# A nanobody meets a (2Fe-2S)-binding protein

The target is a (2Fe-2S)-binding protein from Sphingomonadaceae; the sequence shown may be one domain of it.

Target sequence: MGSADHIAEGQASVHAVGGWQVLLTRHEDAIVAVNDRCTHAAARLSTGRIRRGALMCPLHGARFDLADGHCIGGAYPALRRFPVRESDGVVEVAVPATPPGMDEMPVDH

Starting nanobody, numbered sequentially along the chain: QVQLVETGGGLVQPGGSLRLSCTASGFTISSRSMTWYRQAPGKQRELVAVIASPIPIVNYTDSVRGRFTISRDNTKNMVYLQMNSLKPEDTAVYYCNVDGDNSWGQGTQVTVSS

Predicted structure:
């Protein structure tokens, strides 16, 4: 079943996996999974935009390279990435067994 | 009335396989995250596998990764757990659950014994 086919380039979606808020997108044909939390002010990255391979935080415009999660320009820590693999339309995302703490969750502004 | 009914448990030898089924009624699972938990005697209930919706995003506890497979059939309103290479440590009552709700069914007993 091709359900992972709905994960498209340039589109971010958020999914709850074991209490973690996981942002999924596709970059250069590979699925990318990151914690849906900007490392500047904990804004939800899933409400931001993806342009030219960068995920842009909606609050202050911090940009993160989807290839490795680093902050472009280096102002803030890199995004937390999760191991991910795709097989037969199923996406496995390896989140920690321990639920996220408050410093690992996004906040509303 | 929301109801989850687990079936498919039984007695199996180590190395064997079982397929558990979870039938949901009173709601549709198509937009819901579904989870299998297990509880061995004297232990706390532990998460085994989760499958999100509508994209089938899965995760497993480390002790079952590579041996168990969670899946869903939204048209039948069912969730499955395929359990391969079973070990005595997998002996437990298995429960399915929706979105971590506090409502639990009776579960289905899996016993792995030689």
């Amino acid at each position: 079943m091709g359900s992972a086919d709905h994960i498209a380039e340039g589109q971010a979606s958020v999914h709850a996996v074991g209490g973690w808020q996981v942002l999924l997108t596709r970059h250069e044909d590979a699925i990318v999974a990151v914690n849906d939390r900007c490392t500047h002010a904990a804004a939800r990255l899933s409400t931001g935009r993806i342009r030219r391979g960068a995920l842009m935080c909606p609050l202050h415009g911090a940009r993160f390279d989807l290839a490795d999660g680093h902050c472009i320009g280096g102002a803030y820590p890199a995004l937390r990435r999760f191991p991910v693999r795709e097989s037969d339309g199923v996406v496995e995302v390896a989140v920690p067994a321990t639920p996220p703490g408050m410093d690992e969750m996004p906040v509303d502004h | 009335q929301v109801q989850l009914v687990e079936t498919g448990g039984g007695l199996v030898q180590p190395g064997g396989s079982l397929r558990l089924s979870c039938t949901a009624s009173g709601f549709t699972i198509s937009s819901r995250s579904m989870t299998w938990y297990r509880q061995a005697p004297g232990k706390q209930r532990e998460l085994v596998a989760v499958i999100a919706s509508p994209i089938p995003i899965v995760n497993y506890t480390d002790s079952v990764r590579g041996r168990f497979t969670i899946s869903r059939d939204n048209t039948k309103n069912m969730v499955y757990l395929q359990m391969n290479s079973l070990k005595p440590e997998d002996t437990a009552v298995y429960y399915c659950n929706v979105d971590g709700d506090n409502s639990w069914g009776q579960g289905t007993q899996v016993t792995v014994s030689s």

Every structure and every effect described here is computed, the effects resting on how a structure prediction model rates the interface; nothing has been measured, and whether any of these designs really binds is unknown.

## Phenylalanine in place of Pro56

The first round puts phenylalanine in place of Pro56, in the nanobody's CDR2 loop. The replacement is predicted to diminish binding, so the starting design remains the template, the best design so far. Pro56 lies against the target's Ser3 and Val90, and its backbone hydrogen-bonds with the backbone of Val91. Phe56 keeps all of this, and its backbone gains a hydrogen bond to Ser3. The nanobody's Asn59 also picks up contact with the target's Val17. The contacts therefore do not explain the loss.

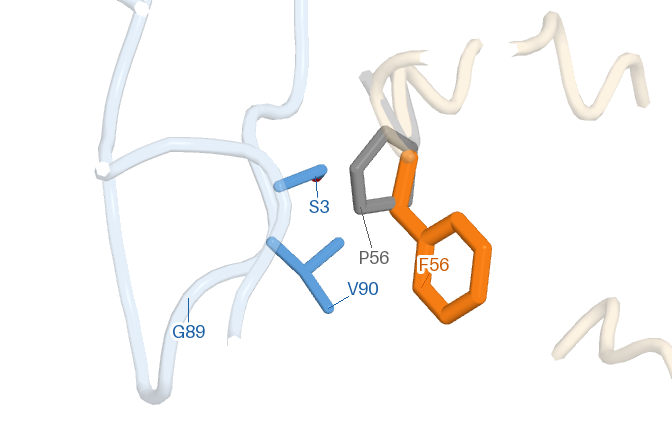
Phenylalanine in place of Pro56, near Ser3, Gly89 and Val90 of the target; the old side chain is gray, the new one orange and the target's residues blue. The close-ups each come from a single predicted structure, whose polar contacts are dashed; a bond that most other predictions lack is treated as absent in the text.

## Threonine in place of Ile57

This round places threonine at the next CDR2 position, in place of Ile57. The modelled interface deteriorates, and the template is unchanged. Ile57 nestles against His15, Leu24 and Val93, all on strands of the target. The model cannot place Thr57 with any confidence. Threonine is smaller and more polar than isoleucine, which probably suits this largely greasy surface less well.

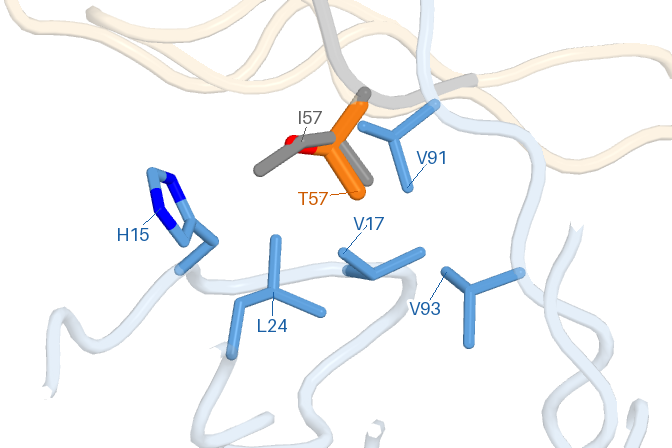
Threonine in place of Ile57, with His15, Val17, Leu24, Val91 and Val93 of the target.

## Tyrosine in place of Val58 and valine in place of Asn59

Two neighbouring CDR2 residues change together: tyrosine replaces Val58, and valine replaces Asn59. The predicted effect is close to nil, and neither replacement is carried forward. The nanobody shifts on the target. Tyr58 keeps the backbone hydrogen bonds with Val91 and Val93 and the contact with Val90, but leaves Glu92. Val59 touches Val17, Val93 and Val95, where Asn59 meets only Val93. Elsewhere, the nanobody's Arg65 loses its salt bridge with the target's Glu92, while Tyr60 gains a backbone hydrogen bond with Val93. Gains and losses may offset each other, but the round cannot separate the two replacements.

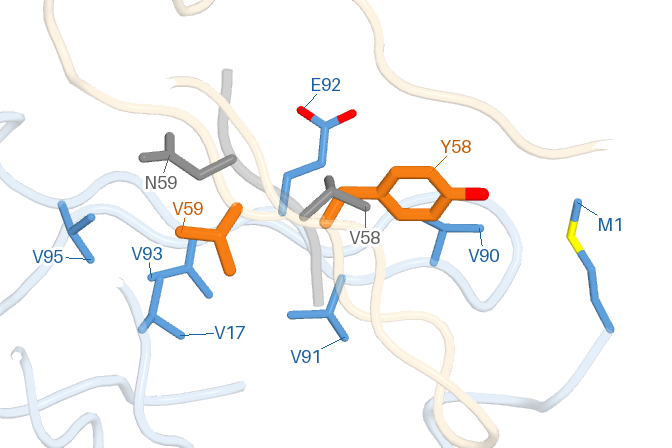
Tyrosine in place of Val58 and valine in place of Asn59, with Val17, Val90, Glu92, Val93 and Val95 among the target residues drawn.

## Threonine in place of Ile55

Here threonine takes the place of Ile55, near the start of the CDR2 contact stretch. The design is predicted to bind far more weakly, and the template stays as it was. Ile55 rests on His6, Ile7 and His15 of the target, whereas Thr55 has no reliably predicted position. A likely reason is the loss of apolar bulk, since threonine offers less of it to cover these residues.

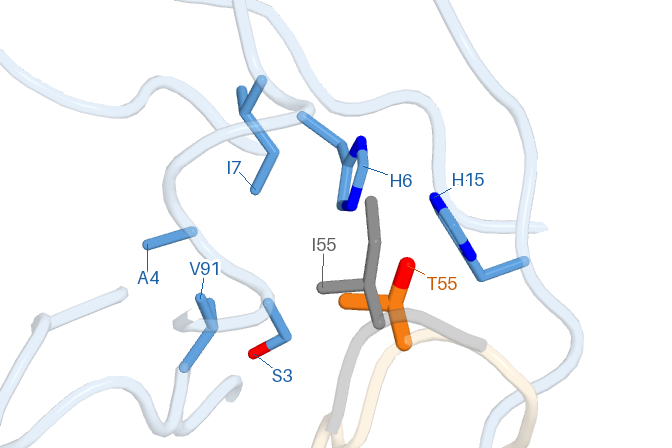
Threonine in place of Ile55, with Ser3, Ala4, His6, Ile7 and His15 among the target residues drawn.

## Glycine in place of Asn59

This round returns to position 59 and puts glycine in place of Asn59, with Val58 left alone. The modelled interface improves, and Gly59 joins the template. Asn59 packs against Val93; Gly59 makes only faint contact with Val17 and Val93. The gains lie elsewhere in the nanobody: Leu47 reaches Gly18, Val50 reaches Val17, and the backbone of Tyr60 hydrogen-bonds with that of Val93. There are losses too, including the salt bridge between Arg65 and the target's Glu92. Perhaps the small glycine lets its neighbours settle closer to the target.

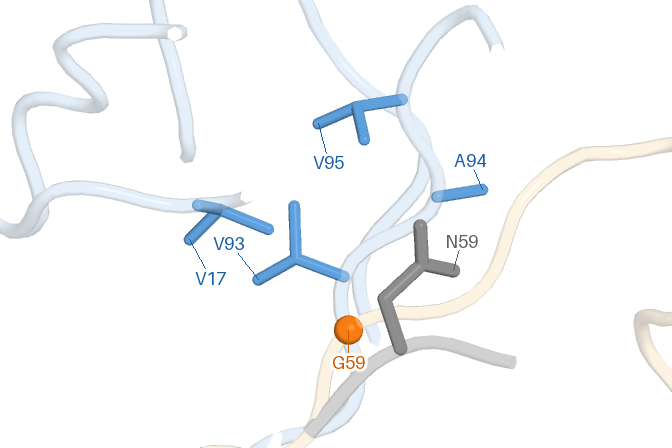
Glycine in place of Asn59, with Val17, Val93, Ala94 and Val95 of the target.

## Proline in place of Val58

Proline now stands in place of Val58. Binding is predicted to be much weaker, so Val58 stays in the template. Val58 touches Val90 and Glu92 and forms backbone hydrogen bonds with Val91 and Val93 on the target's edge-lying stretch of strand. Pro58 is not placed with confidence. Proline's ring ties up its backbone nitrogen and stiffens the chain, which probably disrupts this backbone pairing.

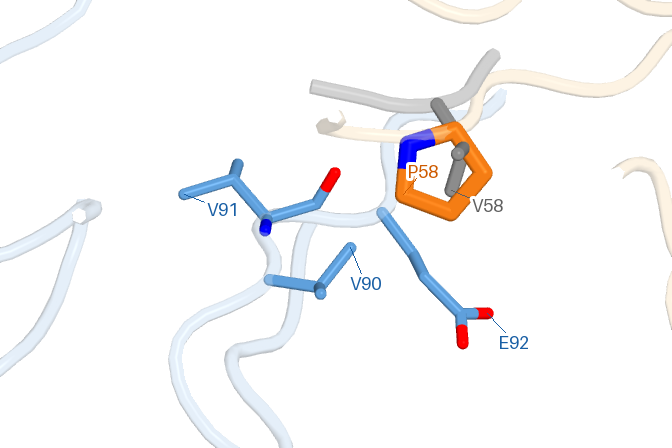
Proline in place of Val58, laid onto the earlier design's pose, with Val90, Val91 and Glu92 of the target.

## Leucine in place of Ile55

In this round leucine replaces Ile55. The modelled interface is essentially unchanged, and the template keeps isoleucine. In the current template Ile55 packs against His15; Leu55 covers His15 and also His6. The two side chains are equally apolar and similar in size, which may be why the exchange matters so little.

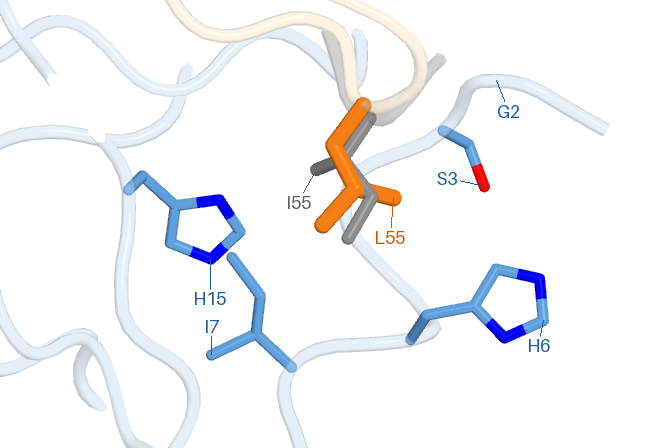
Leucine in place of Ile55, with Gly2, Ser3, His6, Ile7 and His15 of the target.

## Leucine in place of Pro56 and aspartate in place of Ile57

Two adjacent residues change at once: leucine replaces Pro56, and aspartate replaces Ile57. The predicted effect is strongly negative, and both are left out of the template. Pro56 lies on Gly2, Ser3 and Val90 and shares a backbone hydrogen bond with Val91, while Ile57 packs against His15 and Leu24. Neither new side chain is confidently placed. A charged aspartate is a plausible culprit beside Leu24, but the round does not isolate it from Leu56.

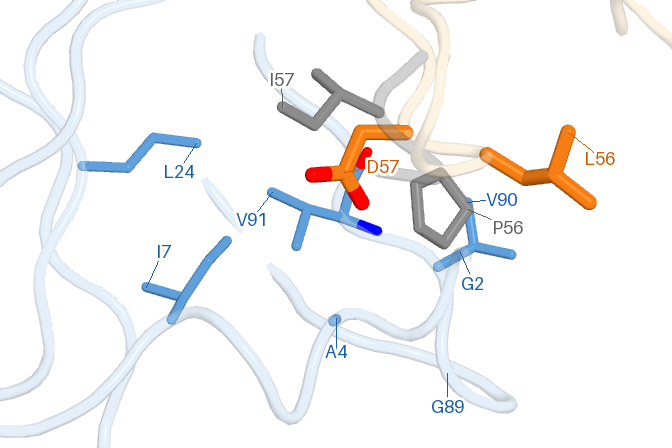
Leucine in place of Pro56 and aspartate in place of Ile57, laid onto the earlier design's pose, with Gly2, Ile7, Leu24, Val90 and Val91 among the target residues drawn.

## Isoleucine in place of Pro54

Isoleucine takes the place of Pro54, at the margin of the CDR2 contact region. It is predicted to bind more weakly than the template, which keeps its proline. Pro54 only grazes Gly2 of the target, and Ile54 has no lasting contact at all. So little contact is at stake that it does not account for the drop.

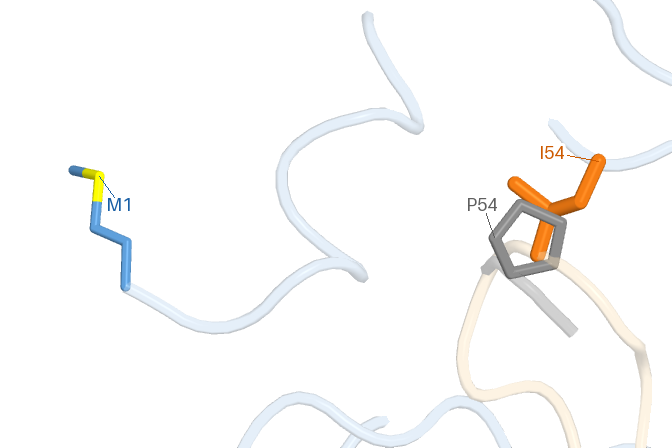
Isoleucine in place of Pro54, with Met1 of the target.

## Phenylalanine in place of Ile57

This round sets phenylalanine in place of Ile57. The modelled interface deteriorates sharply, and isoleucine stays in the template. Ile57 packs against His15 and Leu24; Phe57 touches both and adds Val17, Val91 and Val93. More contact does not bring a better prediction here. Phenylalanine is apolar but bulkier, so one possibility is that this site has no comfortable room for the ring.

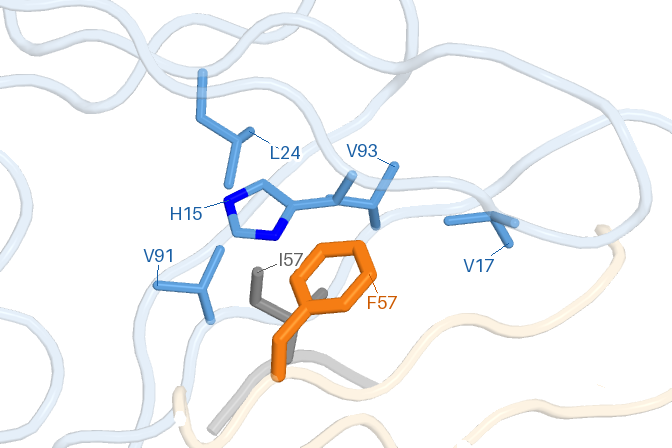
Phenylalanine in place of Ile57, with His15, Val17, Leu24, Val91 and Val93 of the target.

## Tyrosine in place of Pro56

Tyrosine now replaces Pro56. The design is predicted to bind more tightly, and Tyr56 enters the template beside Gly59. Pro56 contacts Gly2, Ser3 and Val90. Tyr56 keeps the first two, exchanges Val90 for Ala4 and Ile7, and retains the backbone hydrogen bond with Val91. Its large ring, with a polar hydroxyl, may suit this mixed patch. The earlier phenylalanine was tried with Asn59 still present, so the two aromatics are not directly comparable.

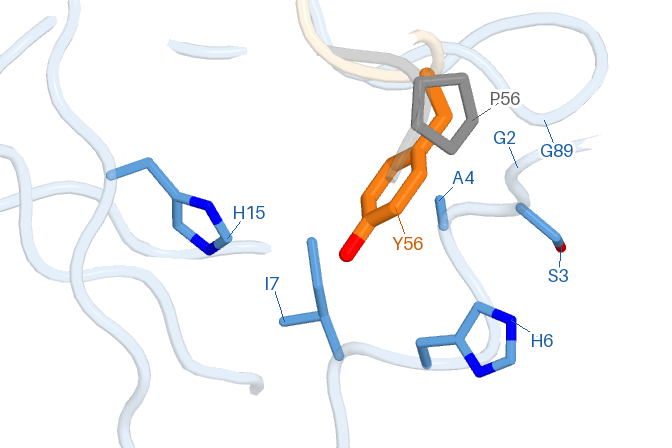
Tyrosine in place of Pro56, with Gly2, Ser3, Ala4, His6 and Ile7 among the target residues drawn.

## Arginine in place of Gly59

Arginine takes the place of Gly59. The predicted effect is heavily negative, and glycine is retained in the template. Gly59 barely meets Val17 and Val93, and the model finds no dependable position for Arg59. Its positive charge is probably a poor match for a surface lined with valines.

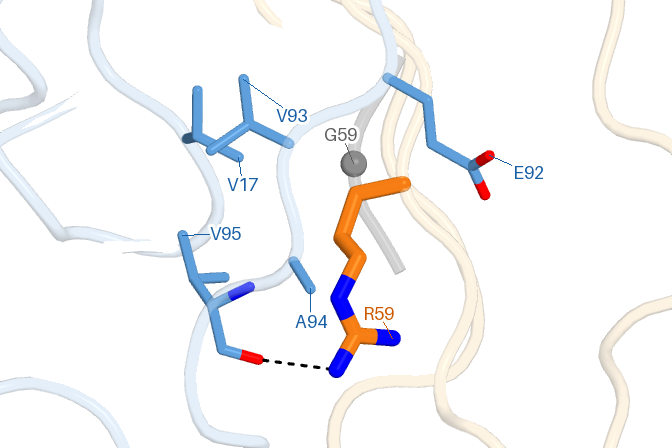
Arginine in place of Gly59, with Val17, Glu92, Val93, Ala94 and Val95 of the target.

## Threonine in place of Tyr56

Threonine is placed where the template has Tyr56. The replacement is predicted to diminish binding, and tyrosine stays. Thr56 keeps the backbone hydrogen bond with Val91 and gains two links to the backbone of Gly2, one from its own backbone and one from its side chain. It packs against Val90, but gives up the packing of Tyr56 on Gly2, Ser3, Ala4 and Ile7. The extra hydrogen bonds apparently do not repay the lost aromatic surface.

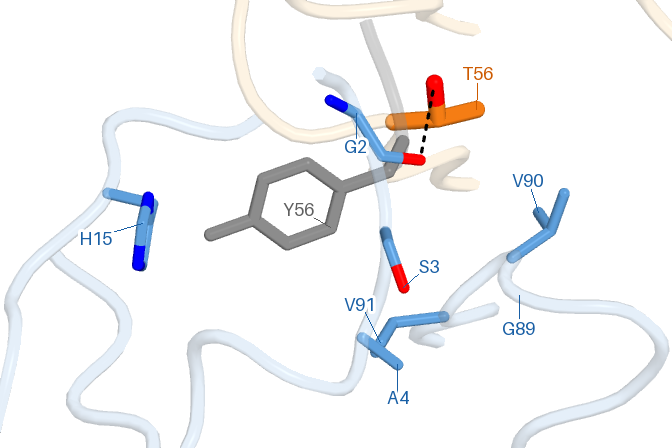
Threonine in place of Tyr56, with Gly2, Ser3, Ala4, Val90 and Val91 among the target residues drawn.

## Tyrosine in place of Ile55

Tyrosine replaces Ile55, next to the template's Tyr56. The prediction hardly moves, and isoleucine is kept. In this template Ile55 does no more than brush Gly2, and Tyr55 has no steady contact with the target. With so little contact on either side, a neutral result is unsurprising.

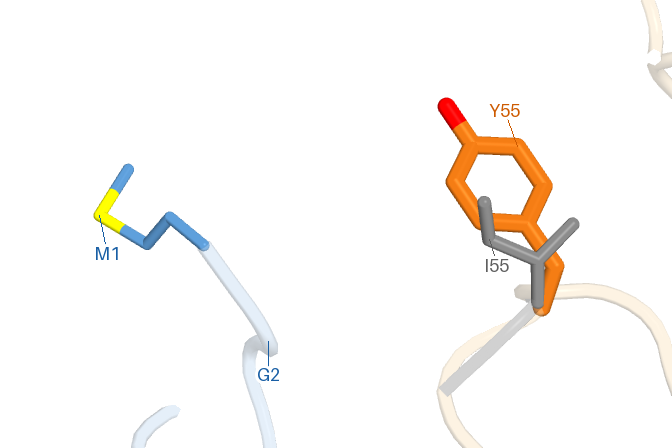
Tyrosine in place of Ile55, with Met1 and Gly2 of the target.

## Phenylalanine in place of Gly59 and lysine in place of Asn102

Phenylalanine replaces Gly59 in CDR2, and lysine replaces Asn102 in CDR3. Together they are predicted to boost binding, and both enter the template. Where Gly59 scarcely touches the target, Phe59 packs against His15, Val17, Val22, Val93 and Val95. Neither Asn102 nor Lys102 has a steady contact. The nanobody's Ile57 moves from His15 to Ile7. An aromatic, apolar side chain fits the valine-rich surface, which probably helps, though lysine's share is untested.

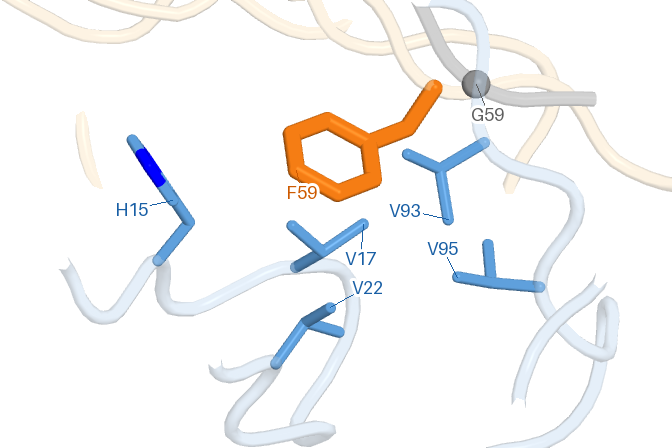
Phenylalanine in place of Gly59, with His15, Val17, Val22, Val93 and Val95 of the target.

## Leucine in place of Val58 and asparagine in place of Asp99

Leucine replaces Val58 in CDR2, and asparagine replaces Asp99 in CDR3. The modelled interface stays about level, and neither change is adopted. Leu58 reproduces every contact of Val58: Val90, Glu92, and the backbone hydrogen bonds with Val91 and Val93. Asn99 gains a side-chain hydrogen bond to the backbone of Ala16, where Asp99 has no steady contact. That addition brings no visible predicted benefit.

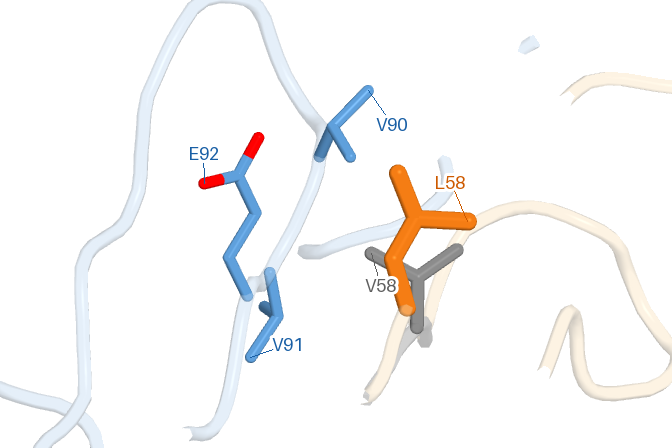
Leucine in place of Val58, with Val90, Val91 and Glu92 of the target.

## The overall best design

The best design carries tyrosine at 56, phenylalanine at 59 and lysine at 102, and is predicted to bind far more tightly than the starting nanobody.

Final nanobody: QVQLVETGGGLVQPGGSLRLSCTASGFTISSRSMTWYRQAPGKQRELVAVIASPIYIVFYTDSVRGRFTISRDNTKNMVYLQMNSLKPEDTAVYYCNVDGDKSWGQGTQVTVSS

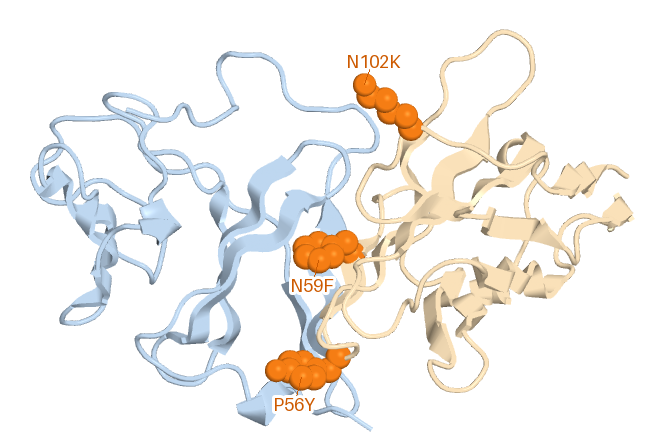
The whole final complex, target pale blue and nanobody pale orange, with the side chains that differ from the start as orange spheres.

## What this target wants from a binder

The predictions favor a CDR2 that pairs its backbone with the target's strand around Val91 and Val93 and lays mostly apolar side chains over the neighbouring surface.

Position 59 faces His15 and a cluster of valines. Phenylalanine is the favored choice, with the caveat that it arrives together with Lys102; glycine also improves on asparagine, while arginine is strongly disfavored. Position 56 favors tyrosine, which spreads over Gly2, Ser3, Ala4 and Ile7. Threonine does worse there, and phenylalanine does worse than proline in the original setting.

Position 57 favors isoleucine: threonine loses ground and phenylalanine loses much more, despite its added contacts. Aspartate fares badly too, though only tested alongside Leu56. Position 58 needs a residue that keeps the backbone pairing. Valine does so, leucine and tyrosine appear tolerated in paired changes, and proline is best avoided.

Position 55 wants apolar bulk in the original setting, where threonine is costly. It becomes more permissive later, accepting leucine and, once Tyr56 is present, tyrosine. Pro54 is better left alone, for reasons the contacts do not show. The salt bridge from Arg65 to Glu92 seems dispensable, since the prediction improves when glycine at 59 removes it.

Contact counts alone are a poor guide: added contacts accompany losses as well as gains.